User: The target is a bacterial acyl carrier protein: MSVEEEVKEAIVQTLSVKPEEVKVEEKLSDSLGVDSTEMVDLTVALEKKFGVKIDAKEITKSSSPQEIVTLIESKKAAS

The starting minibinder is: PAMSRERRREFVDRLIDAEAELYGVPRTPELDGLVEAGVEEAMRRVDVDDKDAYVIALAETVARVVREAKARQ

This is the structural model for those sequences.
């Protein structure tokens, strides 16, 4: 699976939303109404899924799925 | 504060479990105490009425304390 597909899966599972509700280019807060506690939960799920370290400031409710994918791809390339 | 003491405790408790599992650190009363001390210090520096800053500060604190505990093993 691509990083994009795995990030979308993590969003769907962690936030209990439908896959069609995930808008790749929109802020998670705008598209899904995500709050800060949910974003921290998502960050932890992504760390587990990809085996990368993600600081709480790097992914926020203002992040889009696309920005999250780019961040994770960057961390995997540096490892 | 932007989060009640009970909700903060529940959120921090969930974070300790998740971070301890992620880093392979046993959750002991000592670890809980280190996290509590770190949270108290962080709460003196953060705007407790800004929920976004408050939540990020809690998450950063728990992650830091757990990582430091791992490094001492």
């Amino acid at each position: 699976m691509s990083v994009e597909e795995e990030v979308k899966e993590a969003i769907v599972q962690t936030l209990s939303v439908k896959p069609e509700e995930v808008k790749v280019e929109e802020k998670l807060s705008d598209s899904l109404g995500v709050d800060s506690t949910e974003m921290v939960d998502l960050t932890v799920a992504l760390e587990k899924k990809f085996g990368v370290k993600i600081d709480a400031k790097e992914i926020t409710k203002s992040s889009s799925p696309q920005e999250i994918v780019t961040l994770i791809e960057s961390k995997k390339a540096a490892s | 504060p932007a989060m009640s003491r009970e909700r903060r405790r529940e959120f921090v408790d969930r974070l300790i479990d998740a971070e301890a599992e992620l880093y392979g650190v046993p959750r002991t009363p000592e670890l809980d105490g280190l996290v509590e001390a770190g949270v108290e210090e962080a709460m003196r520096r953060v705007d407790v009425d800004d929920k976004d800053a408050y939540v990020i500060a809690l998450a950063e604190t728990v992650a830091r304390v757990v990582r430091e505990a791992k490094a001492r093993q």

Where do they meet?

Reply: All structures and outcomes here are computed predictions, plausible but not measured. The binder's first helix lies against target T37, V40, D41, E47 and K48. Its third helix touches target S36, T37 and V40 and reaches the target's loop residues D35, K53, K57 and K61. Each candidate is compared with the incumbent, the best design so far.

User: How does F11L fare against the starting design?

Reply: It is predicted to fare worse. Binder F11, in the first helix, rests on target T37 and V40. Leucine loses V40 and only grazes target T37 and D41, so it probably fills this space less well.

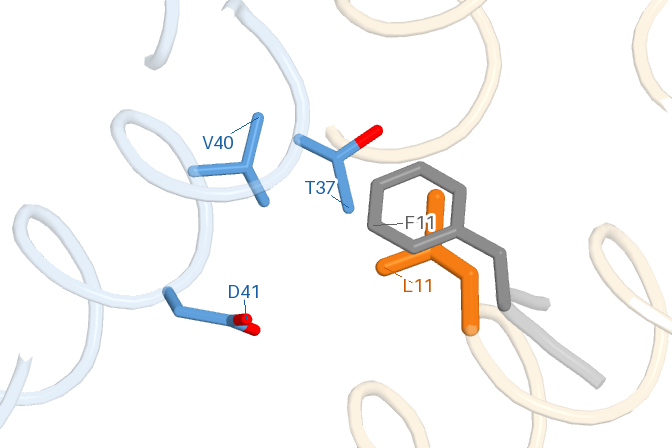
F11L is shown by target T37, V40 and D41, with the old side chain gray, the new one orange and target residues blue. The close-ups each come from a single predicted structure, whose polar contacts are dashed; the discussion ignores those that don't recur across predictions.

User: Describe how K51H binds compared with the incumbent.

Reply: It is expected to bind about as well. This third-helix mutation trades a salt bridge with target D35 for a faint touch on target T37, suggesting that the bridge contributes little.

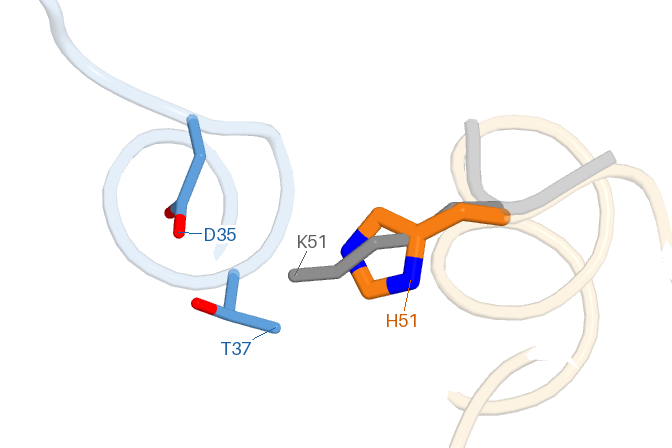
K51H is shown with target D35 and T37.

User: Is E19D beneficial, detrimental or neutral?

Reply: Neutral, as modelled. Either acid at this first-helix position sits near target E47, so shortening the side chain leaves the like charges together.

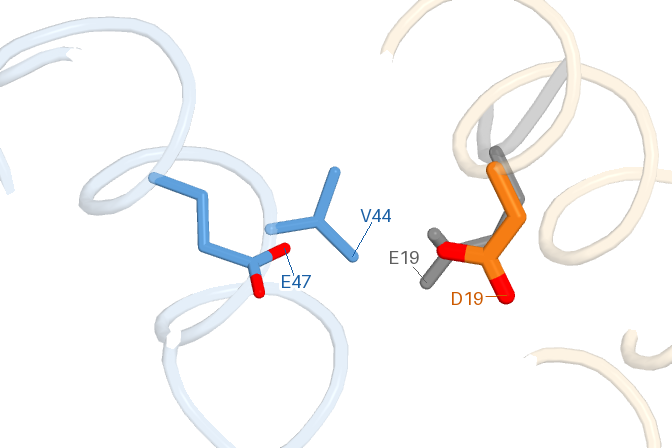
E19D appears beside target V44 and E47.

User: Is L22N a tighter or a looser binder?

Reply: Far looser, by prediction. Binder L22, in the first helix, leans on target E47 and K48. With asparagine, the binder cannot be placed reliably. A short polar group may be a poor partner for the carbon stretches of those target side chains.

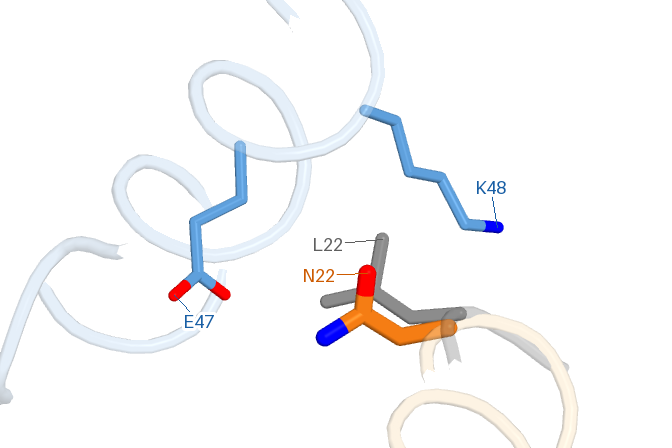
L22N is overlaid on the earlier design's pose, near target E47 and K48.

User: Does R5E strengthen the binder's hold?

Reply: Yes, it strengthens predicted binding, and this candidate becomes the incumbent. Neither residue at this first-helix position keeps a contact with the target, although binder L15 now meets target V40. The charge reversal may act indirectly, but the contacts offer no clear explanation.

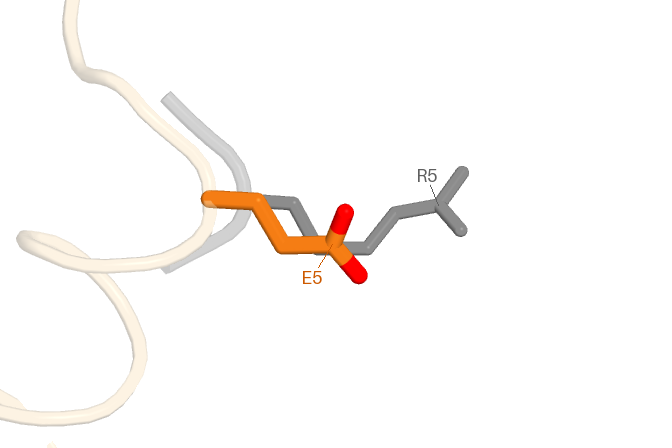
R5E is shown with no target residue close enough to draw.

User: With R5E carried forward, how does F11I fare?

Reply: Much worse, in the prediction. Isoleucine keeps target T37 but loses V40, which also slips from binder A59. As with leucine, a nonpolar side chain seems insufficient without the ring's shape and reach.

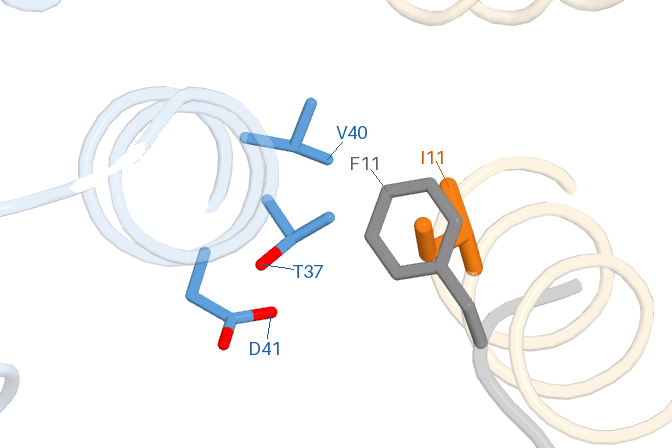
F11I appears with target T37, V40 and D41.

User: How does A59V bind relative to the incumbent?

Reply: It is predicted to bind far more weakly. Binder A59, in the third helix, sits against target V40. Valine keeps that contact and adds target A56, but binder L15 and L22 lose their packing. The added bulk may shift how the helices settle.

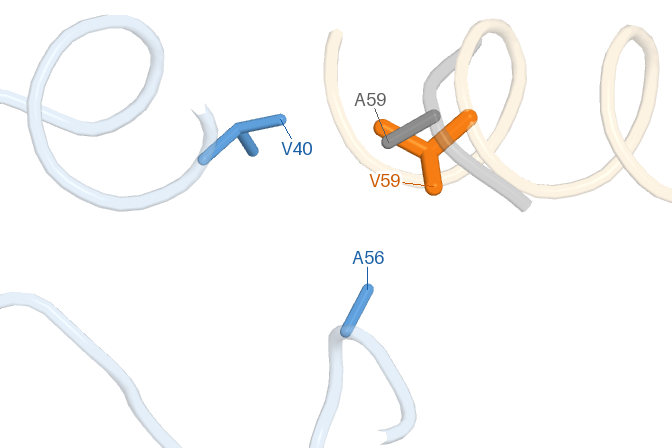
A59V is shown beside target V40 and A56.

User: Which label suits D52Q: beneficial, detrimental or neutral?

Reply: Detrimental, as computed. Binder D52, in the third helix, forms a hydrogen bond with target S36 and a salt bridge with target K61. Glutamine only brushes these and target T60. A short, negatively charged side chain probably suits the neighboring hydroxyl and lysine better.

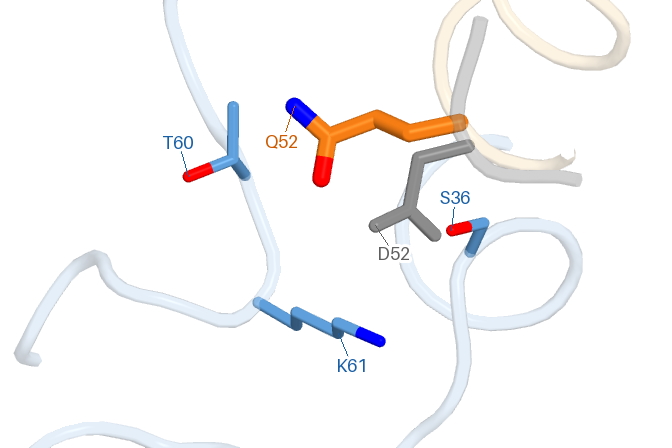
D52Q appears with target S36, T60 and K61.

User: Is A59G tighter or looser?

Reply: Neither; predicted affinity roughly matches the incumbent's. Glycine hardly reaches target V40, while binder I56 picks up target A56. The position appears to tolerate less bulk much better than more. Alanine stays.

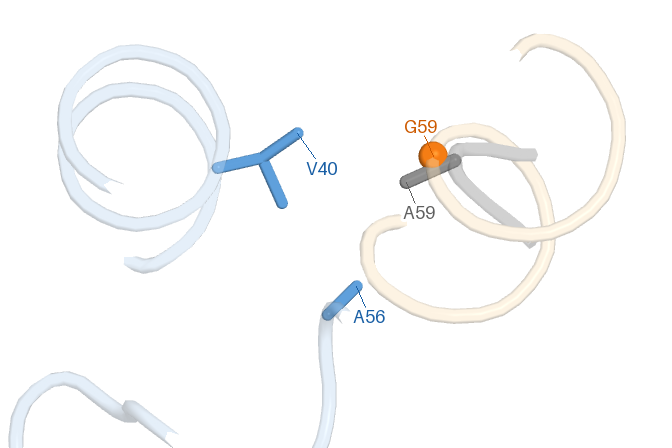
A59G is shown with target V40 and A56.

User: Does F11Y strengthen binding?

Reply: No, modelled binding gets much weaker. Tyrosine retains target T37 but loses V40, and binder E60 loses its salt bridge to target K57. The ring survives, so the extra hydroxyl may keep it from seating as phenylalanine does.

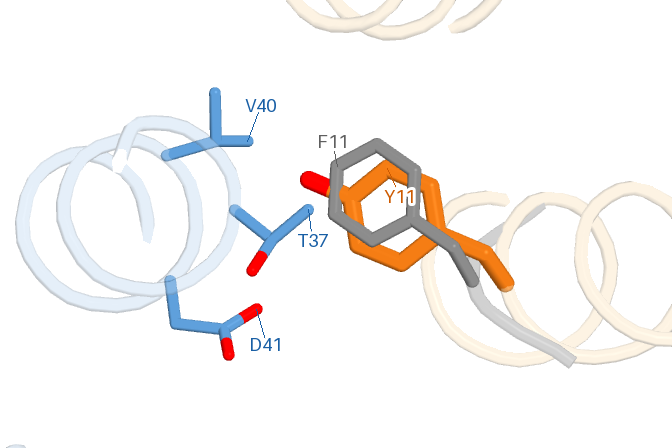
F11Y appears beside target T37, V40 and D41.

User: How does D52A fare?

Reply: Far worse, by prediction. No dependable bound arrangement emerges, so its contacts are unknown. Alanine can supply neither the hydrogen bond to target S36 nor the charge for target K61, which plausibly explains the drop.

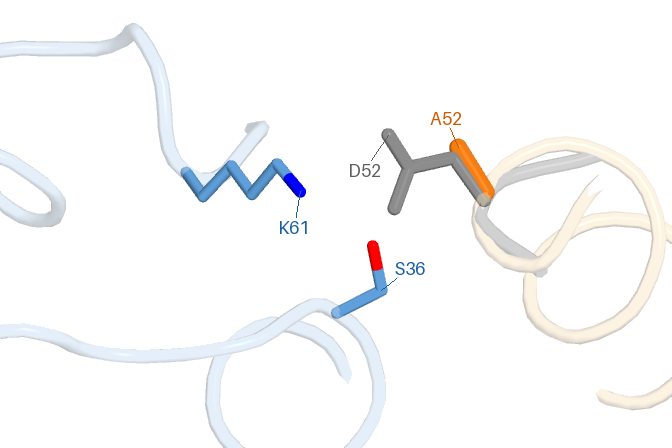
D52A is overlaid on the earlier design's pose, near target S36 and K61.

User: Describe how V55L binds.

Reply: It is expected to bind much more weakly than the incumbent. Both side chains at this third-helix position contact target S36 and T37. With leucine, however, binder L15 leaves target V40 and binder E60 loses its bridge to target K57. The longer side chain may wedge a close fit apart.

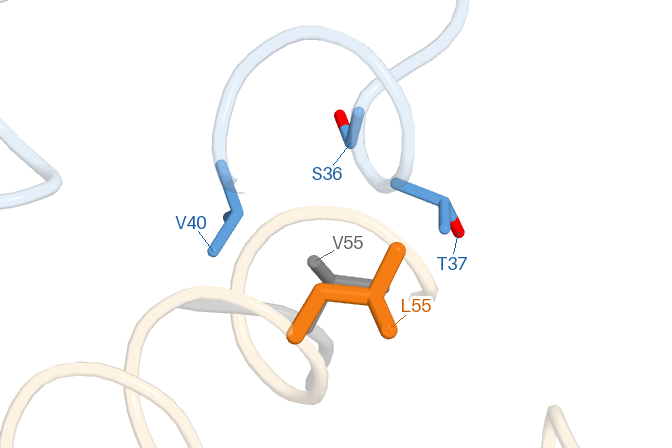
V55L is shown with target S36, T37 and V40.

User: Choose a label for A18W.

Reply: Strongly detrimental, as modelled. Binder A18, in the first helix, only skims target V44. Tryptophan presses against target V44 and K48, while binder L15 loses target V40. Despite its new contacts, the large ring probably crowds the interface.

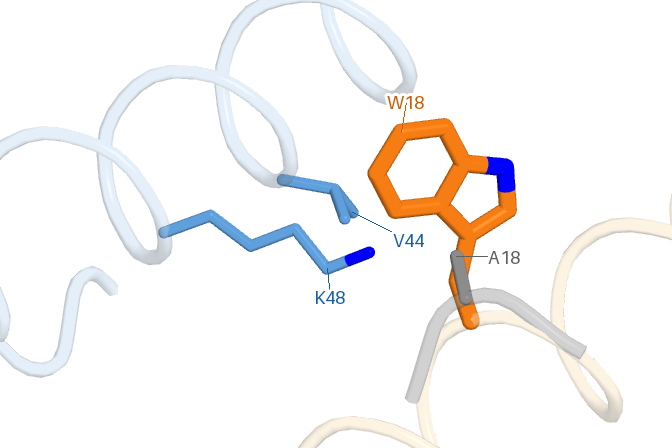
A18W appears with target V44 and K48.

User: Is E21D tighter or looser than the incumbent?

Reply: Neither; computed affinity is about the same. Both acids reach from the first helix to form a salt bridge with target K48, so length seems to matter little here.

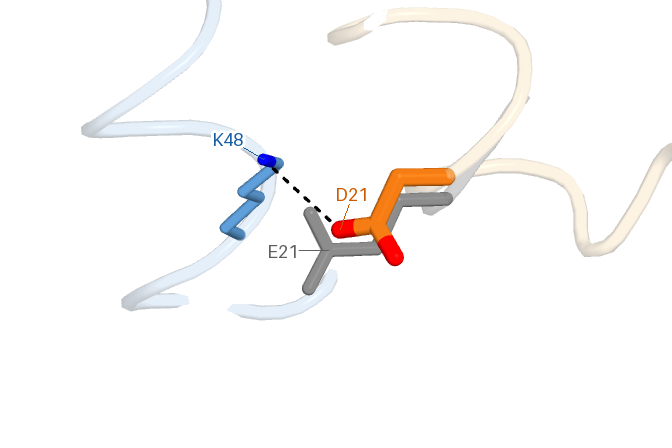
E21D is shown beside target K48.

User: Does R67D strengthen the hold on the target?

Reply: No, predicted binding stays roughly where it is. Binder R67, in the third helix, lies against target K53 despite their like charges. Aspartate makes no lasting contact, so relief from repulsion may be offset by lost packing.

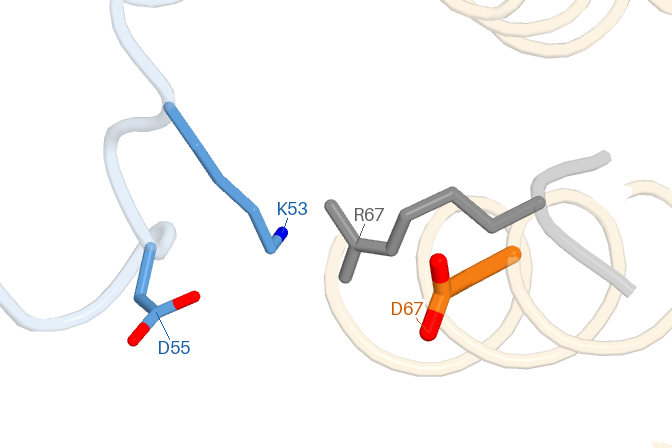
R67D appears with target K53 and D55.

User: How does L22F fare?

Reply: It is predicted to fare better, and joins R5E in the incumbent. Where leucine contacts target E47 and K48, phenylalanine keeps E47 and extends to target loop residues V52 and K53. Binder E19 gains a salt bridge to that lysine and binder Y23 rests against it, while binder R67 no longer touches it. Binder A18 also settles onto target V44, though binder L15 loses target V40. The broad ring probably fits this junction of helix and loop better.

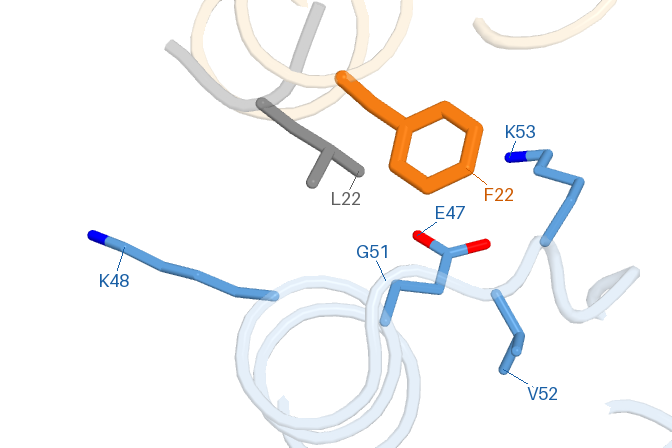
L22F is shown with target E47, K48, G51, V52 and K53.

User: How does D52W bind compared with this new incumbent?

Reply: Far more weakly, in the prediction. Tryptophan spreads over target D35, S36, M39, T60 and K61, but gives up aspartate's hydrogen bond and salt bridge. Binder K51 also loses its bridge to target D35. Wider contact apparently cannot replace matched polar chemistry.

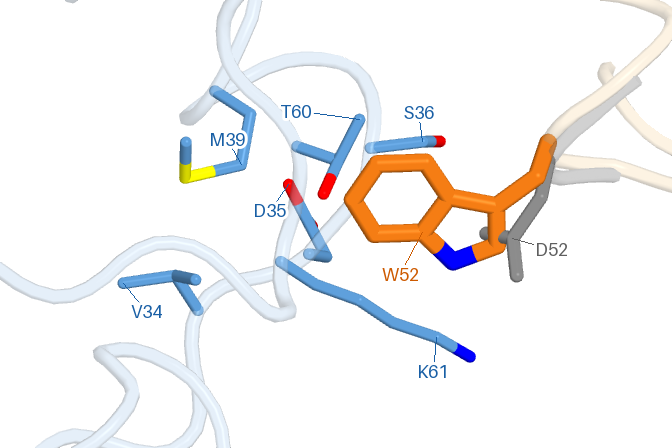
D52W appears among target V34, D35, S36, M39, T60 and K61.

User: Is E60Q beneficial, detrimental or neutral?

Reply: Beneficial, as computed, and it is carried forward. Binder E60, in the third helix, forms a salt bridge with target K57. Glutamine gives that up but still lies along the lysine, and adds packing and a hydrogen bond with target D55. Binder I56 also meets target A56. A neutral amide probably suits a loop bearing both charges, since it can donate a hydrogen bond to an aspartate that glutamate would repel.

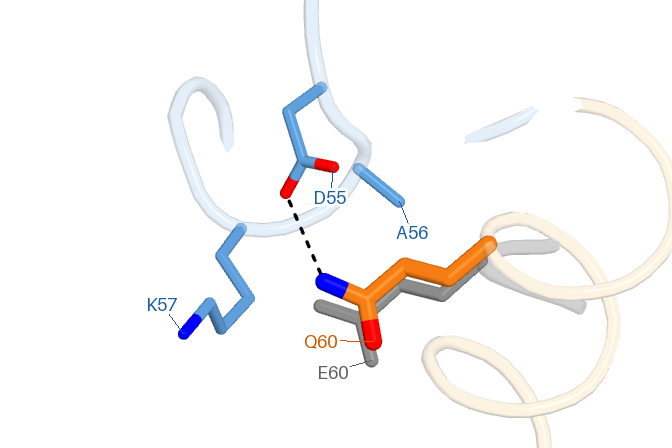
E60Q is shown with target D55, A56 and K57.

User: Which candidate ranks highest overall?

Reply: R5E/L22F/E60Q, which is predicted to fare far better than the start and has a confidently modelled interface: PAMSEERRREFVDRLIDAEAEFYGVPRTPELDGLVEAGVEEAMRRVDVDDKDAYVIALAQTVARVVREAKARQ

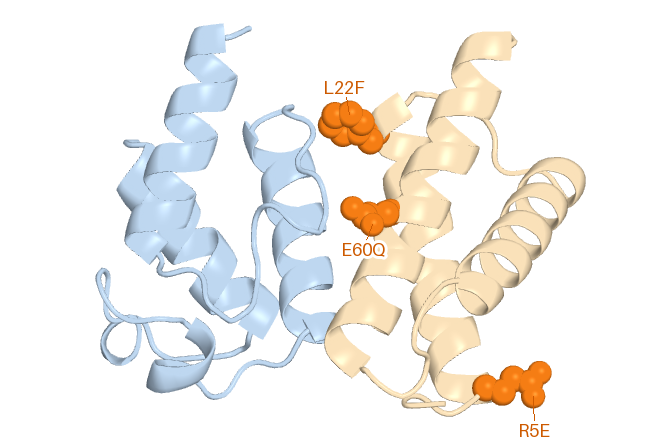
The whole final complex is shown with the target pale blue, the binder pale orange and the R5E/L22F/E60Q side chains as orange spheres.

User: What does this target want from a binder?

Reply: The predictions favor a closely fitted nonpolar center, with binder F11 on target T37 and V40, binder V55 on target S36 and T37, and small residues at binder positions 18 and 59. Beside it, they favor binder D52 pairing with target S36 and K61. Toward the target's loop from G51 to K57, they prefer an aromatic F22 and a neutral, hydrogen-bonding Q60 on the binder. Binder E5 is also preferred to arginine, without a clear structural reason, while binder positions 19, 21, 51 and 67 tolerate the one mutation tried at each.

On the binder, the predictions argue against replacing F11, even with similar residues, and against giving up the acid at 52, putting a short polar side chain at 22, or adding bulk at 18, 55 or 59.